# Antibody Fv designs against a RelE/ParE family toxin

The target was a type II toxin-antitoxin system RelE/ParE family toxin from Comamonadaceae, possibly one domain of it.

Target (residues unprefixed): MPCHVTWRPHALEQLAELVERIAAHDFAAARRLHDDLWQAPDPLTKDPMVVHKPSPFVEGQREIVVRPAYIVLYELDEVTKTATVTAVYHARQQRP

Starting Fv (heavy chain H:, light chain L:, each numbered sequentially): VH: DVQLQESGPGLVKPSQSLSLTCSVTGYSITSGYVWSWIRQFPGNKLEWMGYIDYDGDTAFNPSLKSRFSITRDTSKNQFFLKLNSVTTEDTATYYCTRGFKYLGYFSFWGQGTSVTVSS VL: DIQLTQTTSSLSASLGDRVTISCRASQDIDTFTNWYQQKPDGTVKLLIYYDYVRWSGVPSRFTASGSGRDYSLAISNLEQEDIATYFCQQLNNGIWTFGGGTKLEIK

This is the structural model for those sequences.
């Protein structure tokens, strides 16, 4: 069963903060980064067999690695078939 | 949650000064973002007036000809608008907002405060 | 300086209809187009940022599209709560500009 993807307000805010820092000096790079992070969970809506690694830091969550240093965290509710994005961060900044 | 609330007089006489306060809860105005004043005229037109950013730097809509200032009190987590020498054309609803300096959207808005300039 | 033109200032439609609100920029610049909903009581909230992304809690019946100078907000399956005025907005060279607004009424 494909999942429905939702985003917590905090995760949307984190995405915006990462992209804002890039937009200060390269707007085209900011657009590409936003698109990459925003679209990262999309495979969950199409292929129910997509498997992401468990987070080493947040119990019960899985991580998507985007470009070598960006992390999208989500939790999966298999009963409702819902993947909820809970955080977005750069691996070199403080984790959630 | 982040919340913004405008306060100030609802009625001001022509030639006087208009002073408004935005009280912010749930986020420190020194931690990020731009903190803006936006007004809405009768007839619905919205006008961005200016901001004070997290570092305390300001920027203003050049069309407004420096009739106003934006300041802050970081200990109270508030920022202020003072508009001098008001006329009836300054009658508007005034909103305070939090927004992104480069991405350019305003994610949080106060409820707005109506100000009438009249004798 | 950029002007944003919403040529339709008022729009009347029926429950369940689909409407489209247009916004045209005076110049094609590299910026994001954002959309706001203002309820009759004056409260304003962000609907769409980054041209097409719905803000948190915004129903999927709200969609936005456009490129260059021409942008639109579409609202499908109109509900009573959609009675509001809708504004587009862009940022260019440190100046925020709003469209004139489109008031939606449901008959």
């Amino acid at each position: 069963m494909p999942c429905h993807v939702t985003w917590r307000p905090h995760a949307l805010e984190q995405l915006a903060e990462l992209v804002e820092r890039i937009a200060a000096h390269d707007f085209a790079a900011a657009r590409r980064l936003h698109d990459d992070l925003w679209q990262a969970p999309d495979p969950l809506t199409k292929d129910p067999m997509v498997v992401h690694k468990p987070s080493p830091f947040v119990e019960g969550q899985r991580e998507i690695v985007v470009r070598p240093a960006y992390i999208v965290l989500y939790e999966l509710d298999e009963v409702t078939k819902t993947a909820t994005v809970t955080a977005v961060y750069h691996a070199r900044q403080q984790r959630p | 949650d982040v919340q913004l609330q405008e306060s100030g007089p609802g009625l001001v006489k022509p030639s006087q000064s208009l002073s408004l306060t935005c009280s912010v809860t749930g986020y420190s105005i020194t931690s990020g973002y731009v903190w803006s004043w936006i007004r809405q005229f009768p007839g619905n037109k919205l006008e961005w007036m200016g901001y004070i950013d997290y570092d305390g730097d300001t920027a203003f809509n050049p069309s407004l000809k420096s009739r106003f200032s934006i300041t802050r009190d970081t200990s109270k987590n508030q920022f202020f608008l003072k508009l001098n020498s008001v006329t009836t054309e300054d009658t508007a609803t005034y909103y305070c907002t939090r927004g992104f300096k480069y991405l350019g959207y305003f994610s949080f808005w106060g409820q707005g405060t109506s100000v009438t300039v009249s004798s | 300086d950029i002007q944003l033109t919403q040529t339709t200032s008022s729009l009347s439609a029926s429950l369940g209809d689909r409407v489209t609100i247009s916004c045209r920029a005076s110049q094609d610049i590299d910026t994001f187009t954002n959309w706001y909903q203002q309820k009759p009581d004056g409260t304003v909230k962000l609907l769409i940022y980054y041209d097409y992304v719905r803000w948190s809690g915004v129903p999927s019946r709200f969609t936005a599209s456009g490129s260059g100078r021409d942008y639109s907000l579409a609202i499908s399956n109109l509900e009573q709560e959609d009675i509001a005025t809708y504004f587009c907005q862009q940022l260019n060279n440190g100046i925020w500009t709003f469209g004139g607004g489109t008031k939606l009424e449901i008959k």

All structures and binding effects described here were predicted by computation, not measured.

## H:Y102F + H:L103M

In the starting design's CDR-H3, H:Y102 lay against target E20, A23 and A24, and H:L103 against A16, V19 and E20. Both backbones hydrogen-bonded to E20. Compared with the start, the variant was predicted to bind more weakly.

The Fv shifted: H:F102 moved toward F27, R31 and H34, H:M103 lost E20, and L:D30 lost its salt bridge to R31. The new packing apparently did not repay these losses.

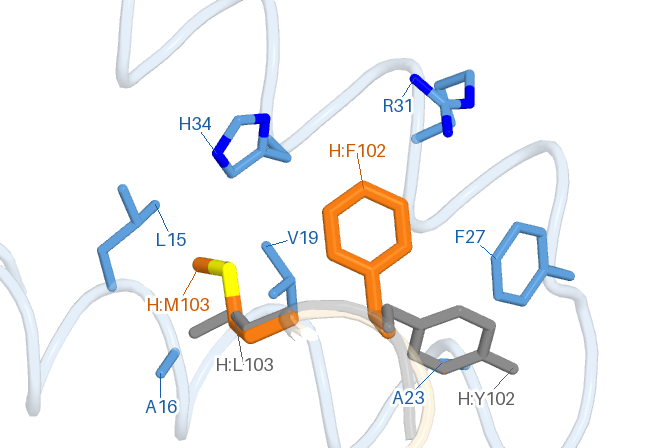
H:Y102F + H:L103M near target V19, F27 and H34, with the old binder overlaid on the new pose (old side chains gray, new orange, target blue). In every panel, a dashed line is a polar contact in that particular model; some don't hold up in repeat predictions, and the text doesn't count them.

## H:Y102F + H:L103K + H:F108L + L:F32L

Alongside the same two residues over E20, this design changed H:F108, which grazed E13, and L:F32 in CDR-L1, which rested on F27 and R31. Scoring suggested much poorer binding.

No reliable pose emerged. Placing a charged lysine by the nonpolar A16 and V19 was one plausible cost.

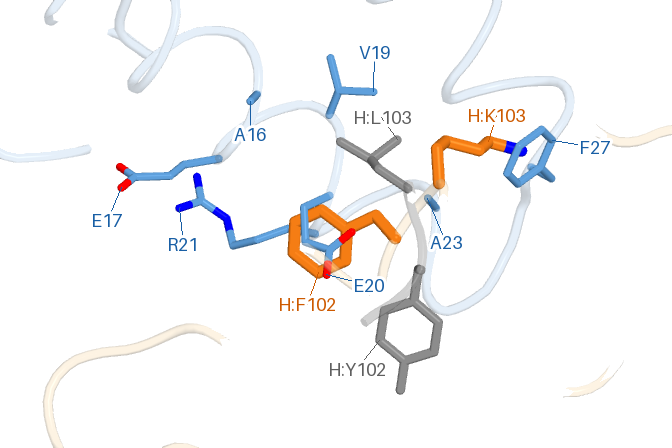
H:Y102F + H:L103K laid onto the earlier pose, near target A16, V19 and E20.

## H:F100Y + H:Y102T

H:F100 in CDR-H3 covered A16 and E20, while H:Y102 extended along that helix to A24. After these mutations, predicted affinity was far lower.

The complex could not be modelled with confidence. Threonine may have been too short to replace the ring over A23 and A24.

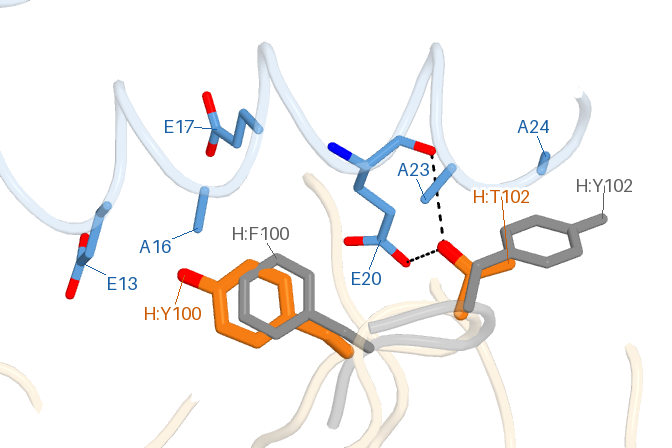
H:F100Y + H:Y102T near target A16, E20, A23 and A24.

## H:K101N + L:S56L

H:K101 bonded to E20 through its backbone, and L:S56 in CDR-L2 sat against P9. The variant was expected to bind more weakly than the start.

Its placement was uncertain, so contacts could not explain the drop or assign it to either mutation.

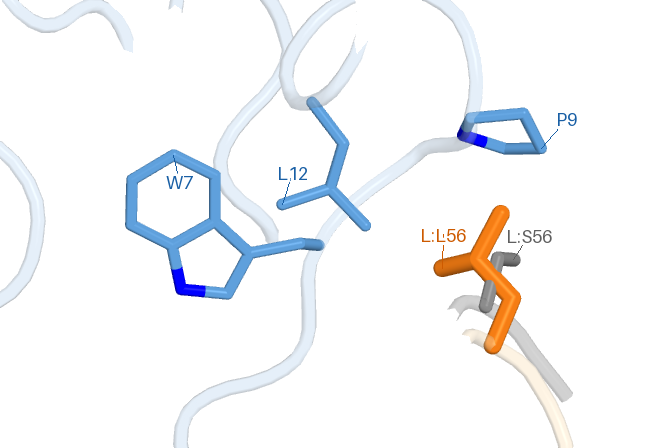
L:S56L near target W7, P9 and L12.

## H:F100Y

This mutation alone added a hydroxyl to the ring covering A16 and E20. Scoring pointed to better binding, and the design became the current lead.

H:Y100 kept the same partners. Elsewhere, L:Y52 gained packing on H34 and W38, while H:Y33 lost its hydrogen bond to E17. A polar ring tip may suit these glutamate-rich surroundings, but no new bond from it explained the gain.

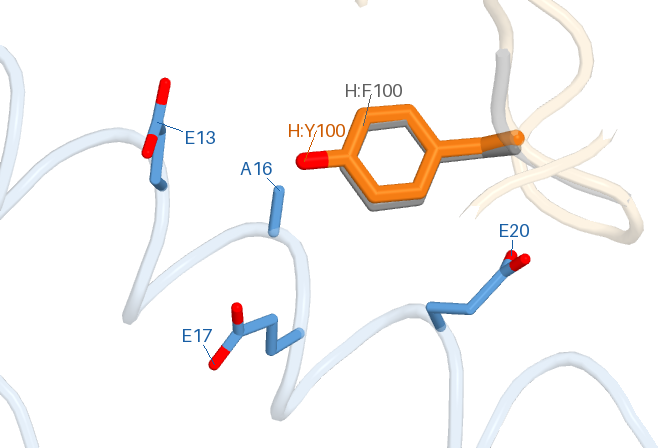
H:F100Y near target E13, A16, E17 and E20.

## H:Y100T + H:Y102L + L:D30W + L:T31Q

The two heavy-chain tyrosines covered the helix from A16 to A24. In CDR-L1, L:D30 touched F27 and the L:T31 backbone bonded to R31. With these mutations, predicted affinity fell far below the current lead's.

No dependable pose was found. Removing both rings probably cost packing, although the light-chain changes may also have contributed.

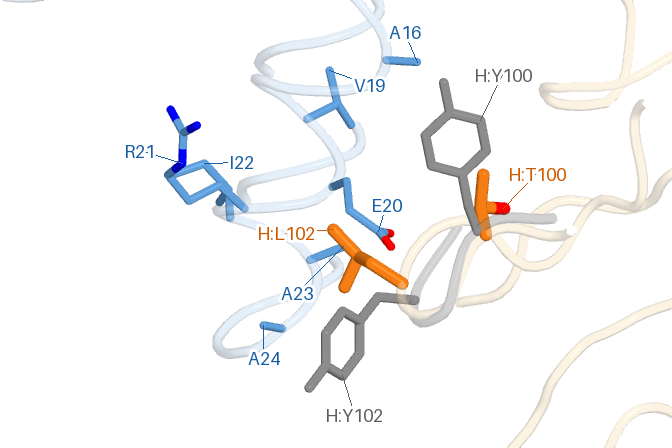
H:Y100T + H:Y102L laid onto the earlier pose, near target A16, E20 and A23.

## H:S107Y + L:T31E + L:F32R + L:V53F

H:S107 in CDR-H3 had no steady contact. L:T31 bonded to R31 through its backbone, L:F32 lay on F27 and R31, and L:V53 in CDR-L2 touched W38. The variant was predicted to bind more tightly than the current lead and replaced it.

L:F53 spread across R31, H34 and W38, and L:R32 kept F27. H:Y107 brushed P9 and E13, while L:E31 only skimmed R31. H:Y33 regained E17 and H:F108 settled on E13, though L:D51 lost its salt bridge to R31. Added aromatic packing plausibly helped, but no mutation was isolated.

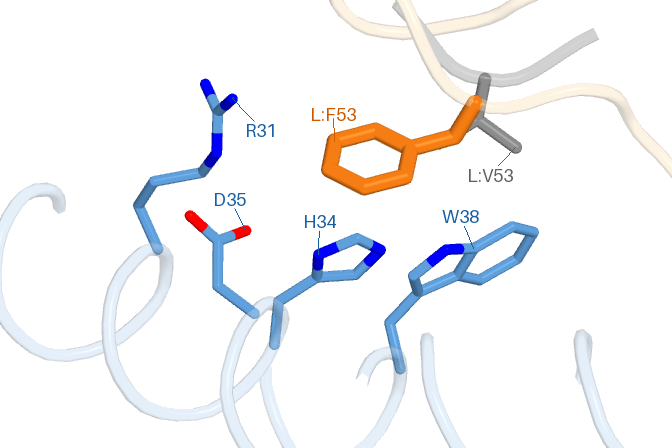
L:V53F near target R31, H34, D35 and W38.

## H:Y102N + L:R32Q + L:R54K + L:S56L

H:Y102 covered E20, A23 and A24, L:R32 lay on F27, and L:R54 grazed L12 and W38. L:S56 touched P9 and by now hydrogen-bonded to the W7 backbone. Scoring indicated much poorer binding.

The model gave no trustworthy pose. Asparagine offers little nonpolar surface for the alanines and leucine lacks serine's hydroxyl, so either could have hurt.

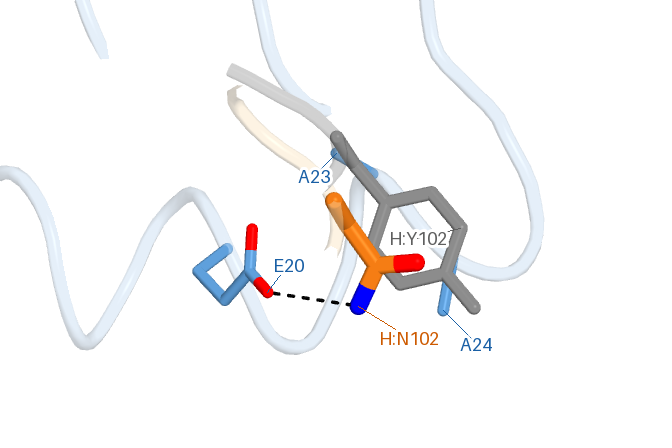
H:Y102N near target E20, A23 and A24.

## H:K101R + L:R32Q + L:Y49T + L:S56Y

H:K101 made its backbone bond to E20, L:R32 met F27, and L:S56 met W7 and P9. The framework residue L:Y49 both packed against and hydrogen-bonded to H34. After these mutations, computed affinity was far lower.

H:R101 and L:Q32 kept their predecessors' contacts. L:Y56 spread over T6, W7, P9 and L12 without the hydrogen bond, and L:T49 had no lasting contact. The lost bonds to H34 and W7 seemed to outweigh the extra packing and a new L:Y52 bond to D35.

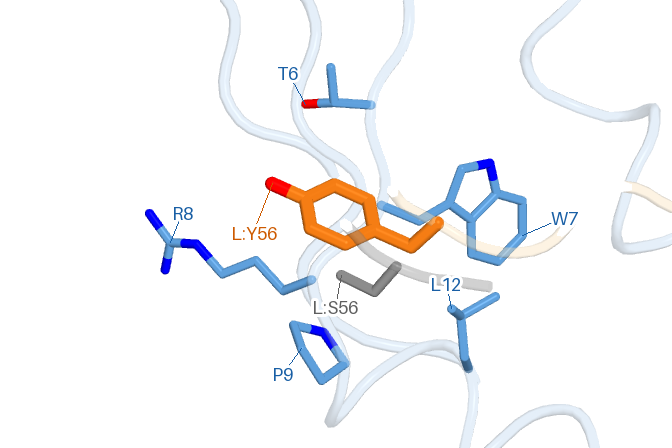
L:S56Y near target T6, W7, P9 and L12.

## L:Y49H + L:S56T

This design again changed the tyrosine bonded to H34 and the serine beside W7 and P9. Against the current lead, it was predicted to bind more weakly.

L:T56 preserved the W7 bond but traded P9 for L12, and L:H49 hardly reached H34. Histidine was probably too short to stand in for tyrosine, though the threonine may have shared the cost.

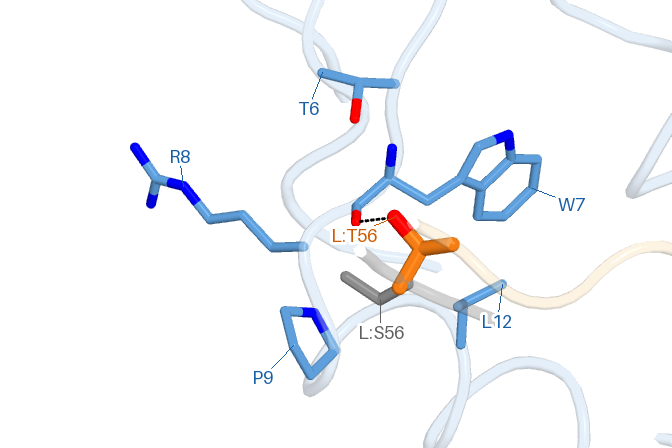
L:S56T near target W7, P9 and L12.

## L:T33L + L:R54P

L:T33 in CDR-L1 had no regular target contact, and L:R54 in CDR-L2 only brushed L12 and W38. Scoring suggested better binding, making this the current lead.

The contacts were essentially unchanged and did not explain the gain. Proline might have stiffened CDR-L2, or leucine might have improved packing within the Fv.

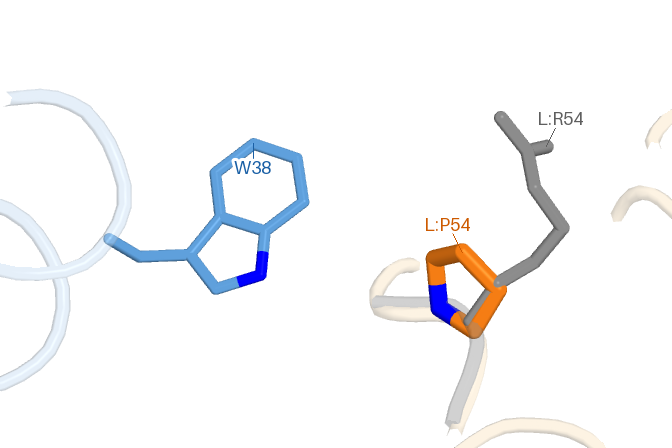
L:R54P near target W38.

## H:Y100L + L:Y49D

H:Y100 covered A16 and E20, and L:Y49 held H34. With both replaced, predicted affinity was lower.

H:L100 kept only E20, and L:D49 made just a glancing contact with H34. H:L103 slid from A16 toward A23 and F27, and H:F108 left E13. The smaller side chains apparently could not fill the space the tyrosines had occupied.

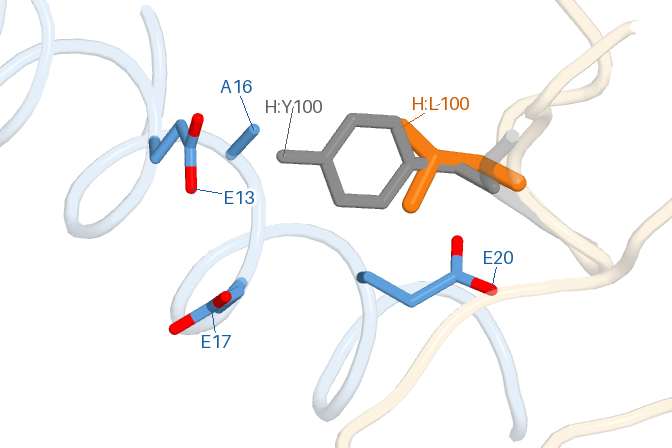
H:Y100L near target A16, E17 and E20.

## H:S31E + H:Y33P + H:Y100G + H:Y107S

In CDR-H1, H:S31 had no steady contact, while H:Y33 bonded to and packed against E17. H:Y100 lay on A16 and E20, and H:Y107 had settled on E13. The variant was expected to bind far more weakly than the current lead.

None of the new residues held on to the target. The Fv moved, and H:L103 lost A16 and V19. Stripping these tyrosines likely removed much of the heavy chain's grip on the helix.

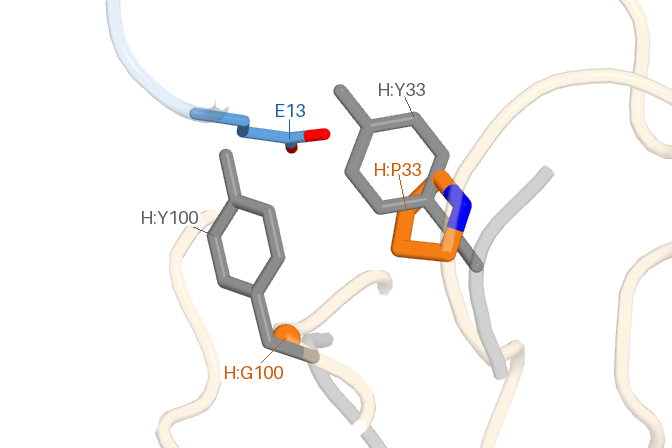
H:Y33P + H:Y100G near target E13, with the old binder overlaid on the new pose.

## H:L103R

H:L103 packed against A16, V19 and E20, with a backbone bond to E20. Scoring this single mutation indicated much poorer binding.

H:R103 formed a salt bridge with E20 but gave up A16, V19 and the backbone bond. The pose shifted, taking H:Y33 from E17 to E13 and H:Y100 off A16. Leucine's fit on the nonpolar patch appeared to matter more than a charge pair.

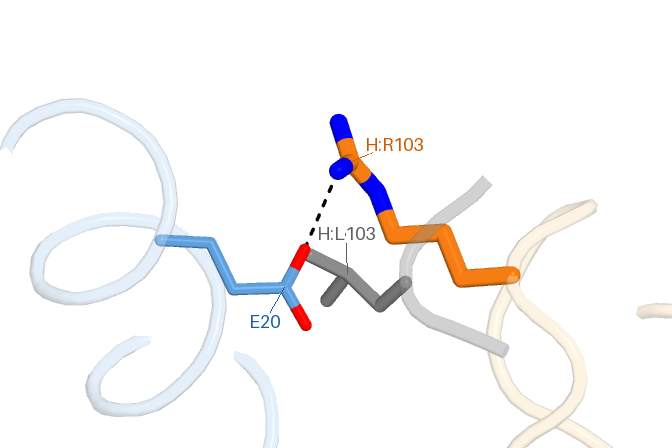
H:L103R near target E20, with the old binder overlaid on the new pose.

## H:Y100F + L:F53V

These mutations restored the starting residues where H:Y100 met A16 and E20 and L:F53 met H34 and W38. Afterward, predicted affinity was lower.

Both kept those partners, and H:F100 added E17, so the contacts did not account for the loss. It agreed with the earlier predicted gain from H:F100Y but left the share of L:F53 unresolved.

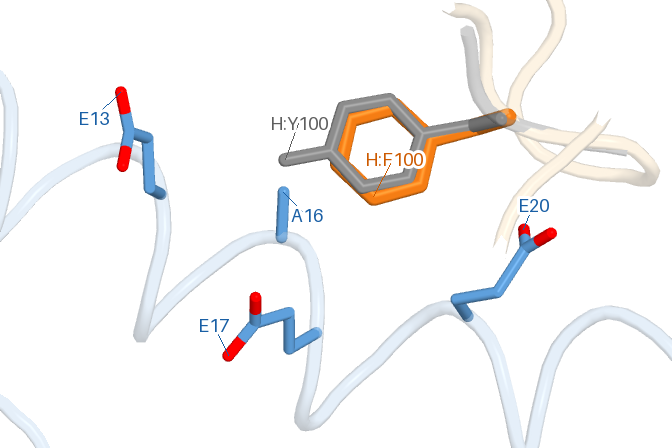
H:Y100F near target A16, E17 and E20.

## H:Y100A + H:Y102F + L:R32S + L:Y49R

The heavy-chain tyrosines spanned A16 to A24, L:R32 rested on F27, and L:Y49 bonded to H34. This variant was predicted to bind far more weakly than the current lead.

No convincing pose was obtained. Disturbing both chains' contacts at once may have left too little to position the Fv.

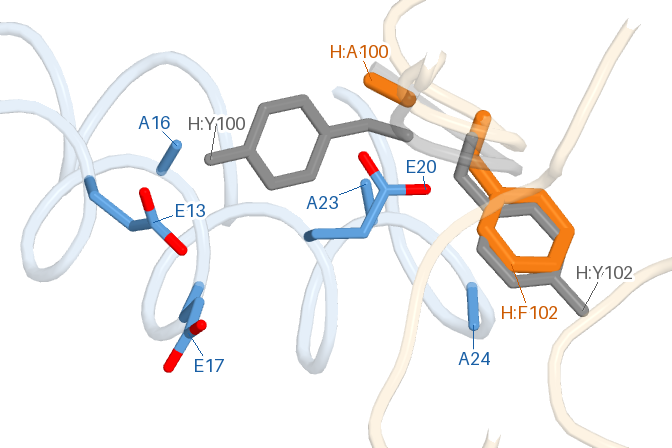
H:Y100A + H:Y102F near target A16, E20, A23 and A24.

## The best design and what the target favored

The best design carried H:F100Y + H:S107Y + L:T31E + L:F32R + L:T33L + L:V53F + L:R54P. It was predicted to bind far better than the start, with moderate confidence in the modelled interface.

Final Fv: VH: DVQLQESGPGLVKPSQSLSLTCSVTGYSITSGYVWSWIRQFPGNKLEWMGYIDYDGDTAFNPSLKSRFSITRDTSKNQFFLKLNSVTTEDTATYYCTRGYKYLGYFYFWGQGTSVTVSS VL: DIQLTQTTSSLSASLGDRVTISCRASQDIDERLNWYQQKPDGTVKLLIYYDYFPWSGVPSRFTASGSGRDYSLAISNLEQEDIATYFCQQLNNGIWTFGGGTKLEIK

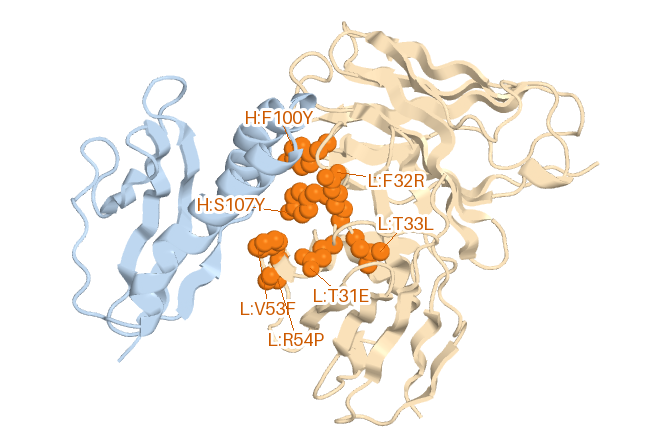
The final complex, with the target pale blue, the binder pale orange and side chains differing from the start as orange spheres.

On the target helix from E13 to A24, the predictions favored aromatic and nonpolar cover, with the backbone of H:101 to H:103 bonding to E20. The clearest preferences, each tested alone, were tyrosine over phenylalanine at H:100 and leucine over arginine at H:103, beside A16 and V19. Tyrosine at H:102 also looked worth keeping: every design replacing it fared worse, though all carried other changes. H:Y33 on E17, and H:Y107 and H:F108 on E13, completed this side.

For the light chain, the predictions favored a tyrosine at L:49 that reached and bonded to H34, and a small serine at L:56 beside W7 and P9. The best design also placed rings at L:52 and L:53 on W38, L:Y50 and L:R32 on F27, and L:W55 on L12. Light-chain evidence came only from combined mutations, including the unexplained gain from L:T33L + L:R54P.

The predictions argued against shrinking the interface tyrosines, putting a positive charge at H:103, or adding bulk at L:56. Salt bridges were a poor guide, since a new one to E20 came with a large predicted loss, and one to R31 disappeared in a design predicted to improve.